Q: The target is a FERM domain-containing protein from Amoebozoa: MAALVLRIKFPPTYPLIYKTLRIDANLTVHEAVLFIAETLNIPNDAGIGLYLPDEKRWLDDNSLLNTYESLQDVEHIEYKSRTGGGSAPSTRNTSDSSSCCIIL

The starting antibody Fv, numbered sequentially along each chain, is: VH: QVQLQQSGPEVVKPGASVKMSCKASGYTFTNKVMHWVRQKPGQGLDWIGYIAPSLGSTDYDEKFKGKATLTSDTSTSTAYMELSSLRSEDTAVYYCARAPGNIGIQGYFEYWGQGTLVTVSS VL: DIVMTQSPDSLAVSLGERVTMNCKSSQSLSLEGEKHIDLAWYQQKPGQSPKLLIYWASTRASGVPDRFSGSGSGTDFTLTISSVQAEDVAVYYCQQDLLGPTFGGGTKLEIK

Folding the sequences together gives this model.
Amino acid sequence: MAALVLRIKFPPTYPLIYKTLRIDANLTVHEAVLFIAETLNIPNDAGIGLYLPDEKRWLDDNSLLNTYESLQDVEHIEYKSRTGGGSAPSTRNTSDSSSCCIIL
Amino acid sequence: QVQLQQSGPEVVKPGASVKMSCKASGYTFTNKVMHWVRQKPGQGLDWIGYIAPSLGSTDYDEKFKGKATLTSDTSTSTAYMELSSLRSEDTAVYYCARAPGNIGIQGYFEYWGQGTLVTVSS
Amino acid sequence: DIVMTQSPDSLAVSLGERVTMNCKSSQSLSLEGEKHIDLAWYQQKPGQSPKLLIYWASTRASGVPDRFSGSGSGTDFTLTISSVQAEDVAVYYCQQDLLGPTFGGGTKLEIK
């Protein structure tokens, strides 16, 4: 079977929360990102990838989707930036002597 | 202007095979997926399967596995469907159709060929 | 596989009448948190290929007259023609694509 049915979760800043799509499993992960973006008319900035939350791992951009057998029965995958939450909670108080907090 | 031009009607005997074509123009053939749909006389529409020319991928509805074979020739922007072991109940019009969007298989069929009538008679 | 059931099988109306026809899916096409419903409507005039009318349940395809509209959610969908014209004689099909395309059996529209 070349087609996968995948439920895709998007970041909170996007105009949608989820979309279920049929995706050819012979696409690379990068090609799947391009397909999702074009189909839904959403951003595909560099750094966007596919994340498998049940396994806490990013799918490799150069791998075919069909190398990931778990995609056939996952609840969803995530379409998001690999640099994720780096613009984290701003904190913060400040100051700084030598022991500064890190904010997430 | 997107156009899908299908090959002409076929009359064949039971047990034979037939190969029909769908020539695409007005877009980059390898950027899109081609779907095939059957319509038996006086009946509705059945999705057969798709081919993604750039990937070499095909997928079929279960009832057409072993019956239909989808191929393409990117040098001529032509998709093909071969139907094997034909029986009288395979008499139908066969359409090629294209969804919007890039190399995806999701969607609704925005463009249709004119159809190829296959008549299977003894 | 999602079975699509259309009703009525056929209807005959006078020019200018409002027409509704129904499409029911064997399972919900509305998924929690998803705004696009993968349901389309097609018109097939006698001797012609199908023509896309509506996609995403309610979005009119380009070039389709304003008298055509789609609505619905869950398992129940409706195509409406607000004022039937002579050129609207056709069979109308609904189609879902959530789990791979399946079509309804069609509704034939005739003019009395």
């Amino acid at each position: 079977m070349a087609a996968l049915v995948l439920r895709i979760k998007f970041p909170p800043t996007y105009p949608l929360i989820y979309k279920t799509l049929r995706i050819d499993a012979n696409l690379t992960v990068h090609e799947a990102v391009l397909f999702i973006a074009e189909t839904l008319n959403i951003p595909n900035d560099a750094g966007i990838g596919l994340y498998l939350p049940d396994e806490k791992r990013w799918l490799d951009d150069n791998s075919l989707l069909n190398t990931y057998e778990s995609l056939q029965d996952v609840e969803h995958i995530e379409y998001k930036s690999r640099t994720g939450g780096g613009s984290a909670p701003s904190t913060r108080n400040t100051s700084d002597s030598s022991s500064c907090c890190i904010i997430l | 202007q997107v156009q899908l031009q299908q090959s002409g009607p076929e009359v064949v005997k039971p047990g034979a095979s037939v190969k029909m074509s769908c020539k695409a123009s007005g877009y980059t053939f390898t950027n899109k997926v081609m779907h095939w749909v059957r319509q038996k006389p006086g009946q509705g529409l059945d999705w057969i399967g798709y081919i993604a020319p750039s990937l070499g991928s095909t997928d079929y509805d279960e009832k057409f596995k072993g019956k239909a074979t989808l191929t393409s020739d990117t040098s001529t922007s032509t998709a093909y469907m071969e139907l094997s072991s034909l029986r009288s109940e395979d008499t139908a019009v066969y359409y090629c159709a294209r969804a919007p969007g890039n190399i995806g298989i999701q969607g609704y069929f925005e463009y249709w060929g004119q159809g190829t009538l296959v008549t299977v008679s003894s | 596989d999602i079975v699509m059931t259309q009703s009525p099988d056929s209807l005959a109306v006078s020019l200018g009448e409002r027409v509704t026809m129904n499409c029911k899916s064997s399972q919900s096409l509305s998924l929690e948190g998803e705004k696009h419903i993968d349901l389309a409507w097609y018109q097939q005039k006698p001797g012609q290929s199908p023509k896309l009318l509506i996609y995403w349940a309610s979005t009119r395809a380009s070039g389709v007259p304003d008298r055509f509209s789609g609505s619905g959610s869950g398992t129940d969908f409706t195509l409406t023609i607000s004022s039937v014209q002579a050129e609207d004689v056709a069979v109308y099909y609904c189609q879902q694509d959530l789990l791979g395309p399946t079509f309804g059996g069609g509704t034939k529209l005739e003019i009395k």

A: Every structure and outcome here is a computed prediction, with no laboratory measurement behind it.

Q: What does heavy A52->L/G101->S/I103->L do?

A: Heavy A52 grazes target D24, heavy G101 has no steady partner, and heavy I103 rests on target L27. The variant is expected to enhance affinity and becomes the parent sequence. Heavy S101 meets target F35 and hydrogen-bonds to T39, while heavy L103 adds target E31. Heavy L52 stays marginal, and heavy L55 loses target D24 and L27. Broader coverage of the target helix probably helps, though no mutation can be credited alone.

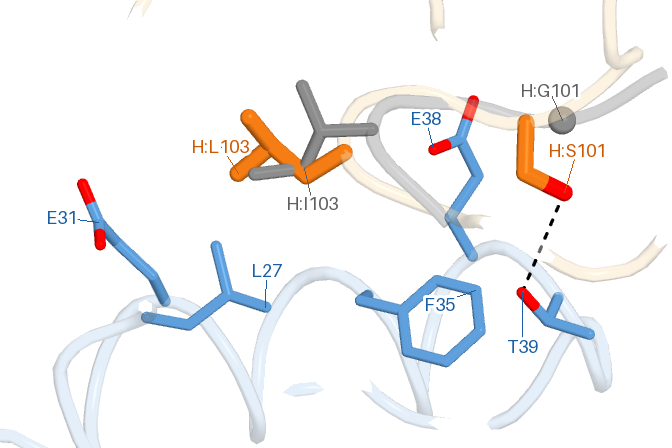
Heavy I103->L/G101->S (old side chains gray, new orange) with target L27, E31, F35, E38 and T39 (blue). Throughout, dashed lines are the polar contacts of just the one model drawn; only those that persist from model to model count as bonds in the text.

Q: And light D38->E?

A: Light D38 forms a salt bridge with target K19. Predicted affinity is about unchanged, so the parent sequence stays. Glutamate keeps the bridge, suggesting either acid fits.

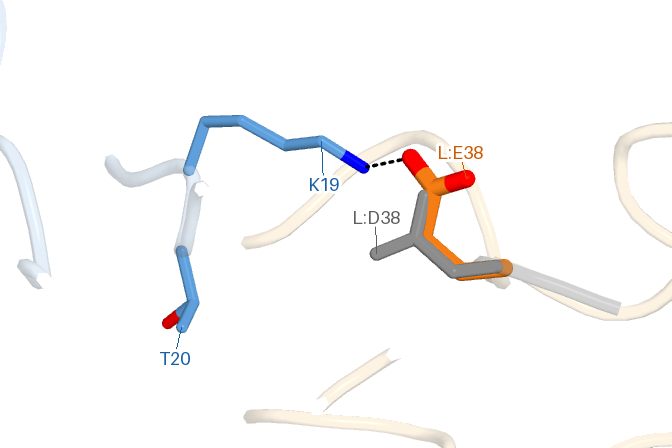
Light D38->E with target K19 and T20.

Q: What about heavy K32->R/I105->H with light G33->I?

A: Heavy K32 skims target E38. Heavy I105 nestles against target A3, R22, I23 and D24, its backbone bonding to R22. Light G33 pairs backbones with target Y18. The modelled interface deteriorates sharply. In a shifted pose, histidine loses the I105 contacts, arginine meets target N41, and light I33 meets target R7 and Y18. Disturbing heavy I105 or light G33 could be responsible.

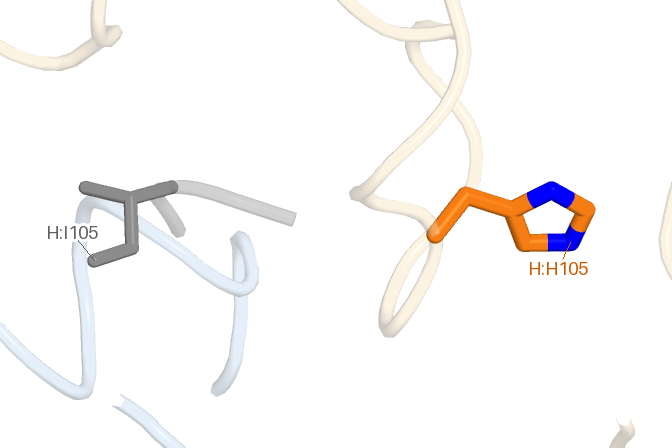
Heavy I105->H, with the parent overlaid on the variant's pose.

Q: How does heavy L103->I/G104->L with light E34->G fare?

A: Heavy L103 touches target L27 and E31, and heavy G104 grazes target F35. Light E34 salt-bridges target R7, lies along Y18 to T20 and hydrogen-bonds to T20. The variant scores far below the parent and cannot be placed reliably. Stripping away the well-connected glutamate is a plausible cause, but is not isolated.

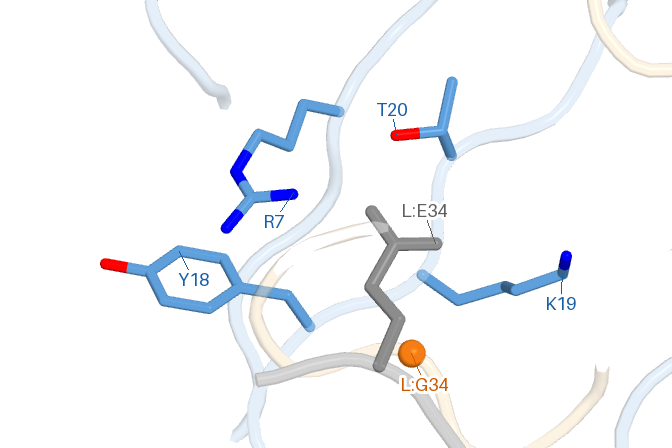
Light E34->G, overlaid on the parent's pose, with target R7, Y18, K19 and T20.

Q: What happens with heavy D59->P?

A: Heavy D59 touches target M1 and hydrogen-bonds to the A2 and A3 backbone. The mutation is computed to be unfavorable. The pose shifts, proline meets target D24, and heavy Y50 loses its bond to that residue. Aspartate's hydrogen bonds probably help position this loop.

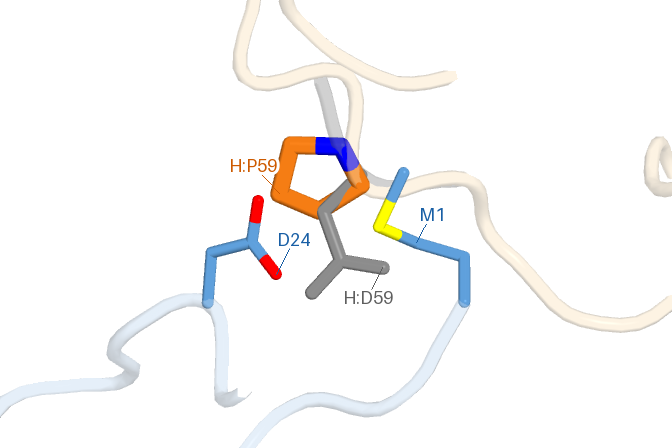
Heavy D59->P with target M1 and D24.

Q: And heavy I105->V with light G33->V/K35->F?

A: Heavy I105 covers target A3 and R22 to D24, light G33 bonds to target Y18, and light K35 skims target P15 and L16. This is expected to reduce affinity greatly. Heavy V105 retains only target R22. Light V33 and F35 meet target I17 and L16 respectively, and light E34 loses its salt bridge. Both loops seem to fit less well.

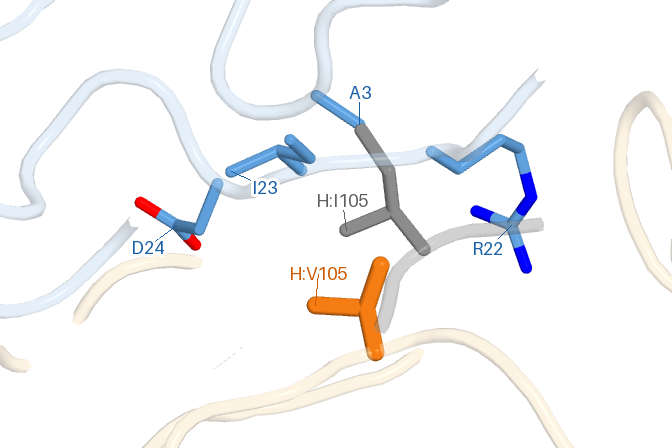
Heavy I105->V with target A3, R22, I23 and D24.

Q: What of heavy L55->M/I105->V with light G100->W?

A: Heavy L55 leans on target N26, heavy I105 fills its patch around target I23, and light G100 grazes target R22. The result is computed to be strongly unfavorable. Tryptophan covers target A3 and R22, but methionine makes only glancing contact and valine again keeps just R22. Valine may be too short, although it never appears alone.

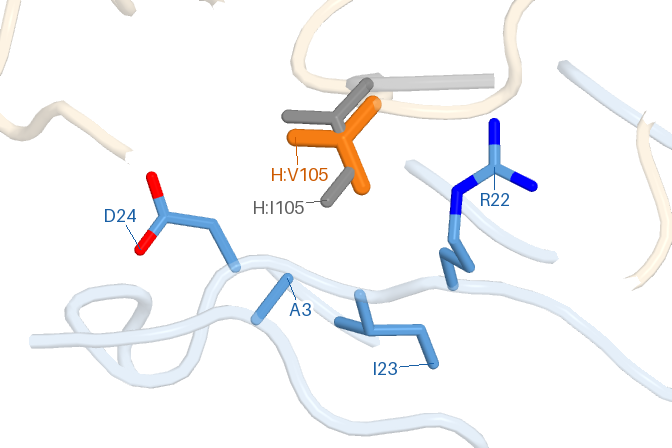
Heavy I105->V beside target A3, R22, I23 and D24.

Q: And heavy L55->Q/D59->I/I105->V?

A: These contact, respectively, target N26, the target's first three residues and the patch around I23. The variant falls far below the parent in the prediction. The pose shifts, bringing glutamine to target E31 and heavy I59 to target A3 and D24, while valine leaves the patch. Two anchors are probably weakened together.

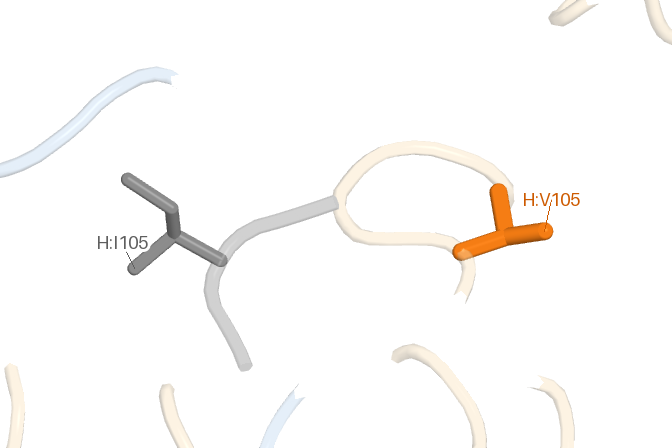
Heavy I105->V, with the parent overlaid on the variant's pose.

Q: What does light G33->K do alone?

A: The glycine shares a backbone hydrogen bond with target Y18. The modelled interface deteriorates. Lysine rests against Y18 without that bond, and the pose shifts. Isoleucine and valine also lose it, suggesting the pairing needs glycine's small size or flexibility.

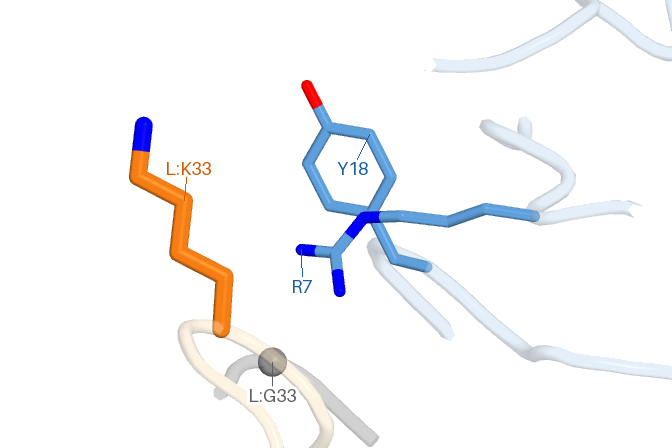
Light G33->K with target R7 and Y18.

Q: How about heavy V33->A?

A: Heavy V33 has no consistent target contact. The variant scores above the parent sequence and replaces it. Alanine has no steady contact either, but heavy L52 gains target D24 and heavy L55 regains target L27, while heavy Q106 loses target L21. A smaller side chain may let neighboring loops settle, though direct contacts don't explain the gain.

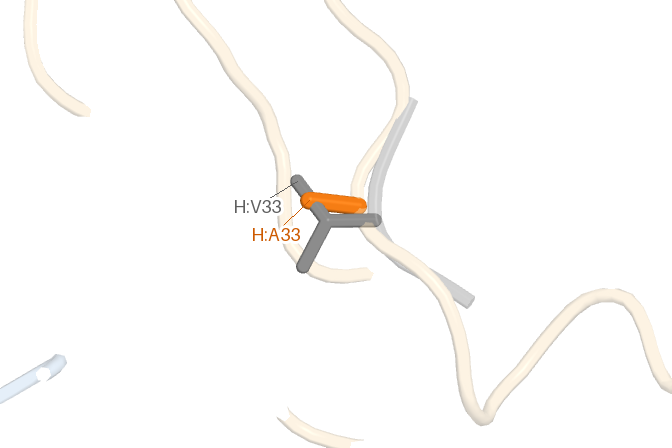
Close-up of heavy V33->A.

Q: And heavy D59->W?

A: Heavy D59 now hydrogen-bonds to the backbone of target A3. The mutation is expected to reduce affinity substantially. Tryptophan lies against target A3, R22 and I23 in a shifted pose. Like proline and isoleucine, it loses the backbone bond, which extra bulk apparently cannot replace.

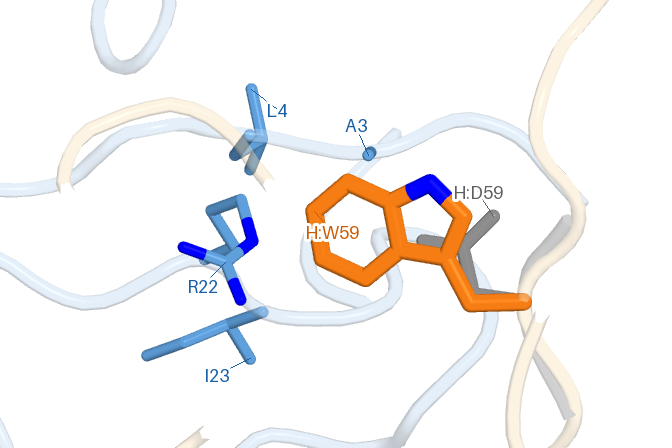
Heavy D59->W with target A3, L4, R22 and I23.

Q: What about heavy N102->P/Q106->T with light H36->L?

A: Heavy N102 hydrogen-bonds to target E38 through backbone and side chain, heavy Q106 touches target F35, and light H36's backbone bonds to target K19. The modelled interface deteriorates markedly. Threonine finds target L21 and the R22 backbone, but the E38 and K19 hydrogen bonds vanish. Proline cannot donate hydrogen bonds, which probably contributes.

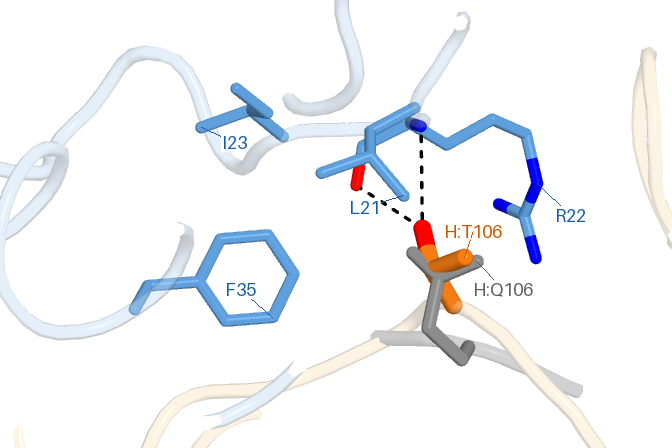
Heavy Q106->T with target L21, R22, I23 and F35.

Q: And heavy S57->K/G104->D with light L99->I?

A: Heavy S57 hydrogen-bonds to target D24 and N26, heavy G104 skims target F35, and light L99 touches target V5. This scores far below the parent, with no dependable pose. Lysine may crowd serine's site, but the cause is uncertain.

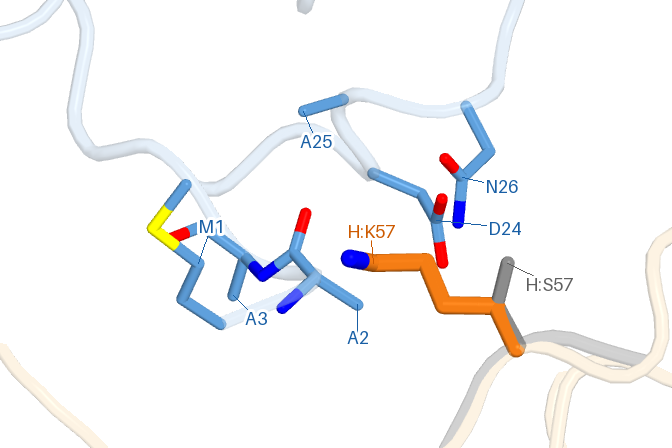
Heavy S57->K, overlaid on the parent's pose, with target M1 to A3 and D24 to N26.

Q: What does heavy I105->K do?

A: Heavy I105 sits against target A3 and R22 to D24. The change is computed to be highly unfavorable. The antibody adopts a different pose, leaving lysine without a steady partner. This site appears to need isoleucine's hydrophobic shape.

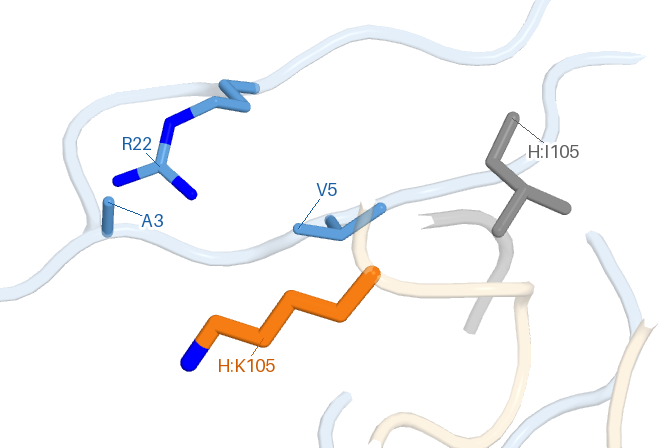
Heavy I105->K with target A3, V5 and R22.

Q: And heavy G104->D with light K35->Y/L98->I?

A: Heavy G104 grazes target F35, light K35 bonds to target P15's backbone, and light L98 touches target T20. A large drop in affinity is predicted. The P15 and T20 contacts disappear, and aspartate meets target F35 while heavy S101 loses it. A charge against that aromatic ring may be costly, as may the light-chain losses.

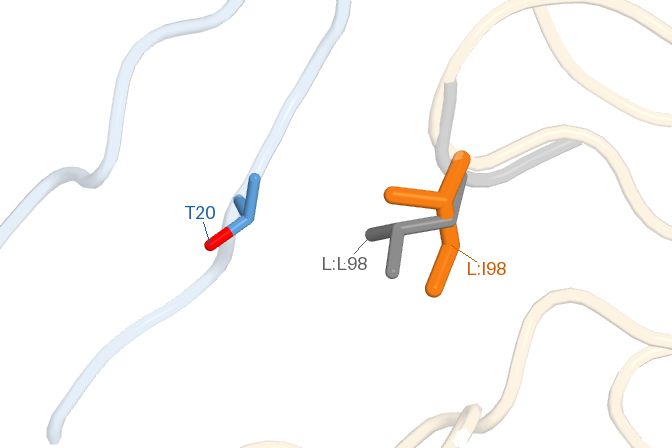
Light L98->I with target T20.

Q: Which design is best overall?

A: Heavy V33->A/A52->L/G101->S/I103->L scores far above the start, with a confidently predicted interface: VH: QVQLQQSGPEVVKPGASVKMSCKASGYTFTNKAMHWVRQKPGQGLDWIGYILPSLGSTDYDEKFKGKATLTSDTSTSTAYMELSSLRSEDTAVYYCARAPSNLGIQGYFEYWGQGTLVTVSS VL: DIVMTQSPDSLAVSLGERVTMNCKSSQSLSLEGEKHIDLAWYQQKPGQSPKLLIYWASTRASGVPDRFSGSGSGTDFTLTISSVQAEDVAVYYCQQDLLGPTFGGGTKLEIK

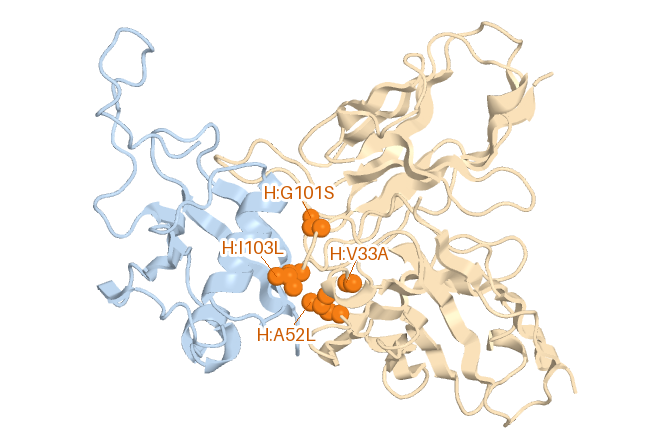
The final complex, with the target pale blue, the binder pale orange and mutated side chains as orange spheres.

Q: What does this target want from a binder?

A: The predictions favor isoleucine at heavy 105 against the target's R22 to D24 strand, supported by hydrogen bonds from heavy Y50, S57 and D59. Along the target helix they favor polar heavy S101 and N102 beside hydrophobic L103, though S101 and L103 are supported only as a set with heavy L52. A small alanine suits heavy 33.

On the light chain, they favor keeping G33 for backbone pairing, E34 for target R7 and T20, and acids at 38 and 97 facing target K19 and R22. They argue against shortening or charging heavy I105, enlarging light G33, or trading heavy D59's hydrogen bonding for nonpolar contact. Replacing heavy G104 also looks risky, though it is never changed alone.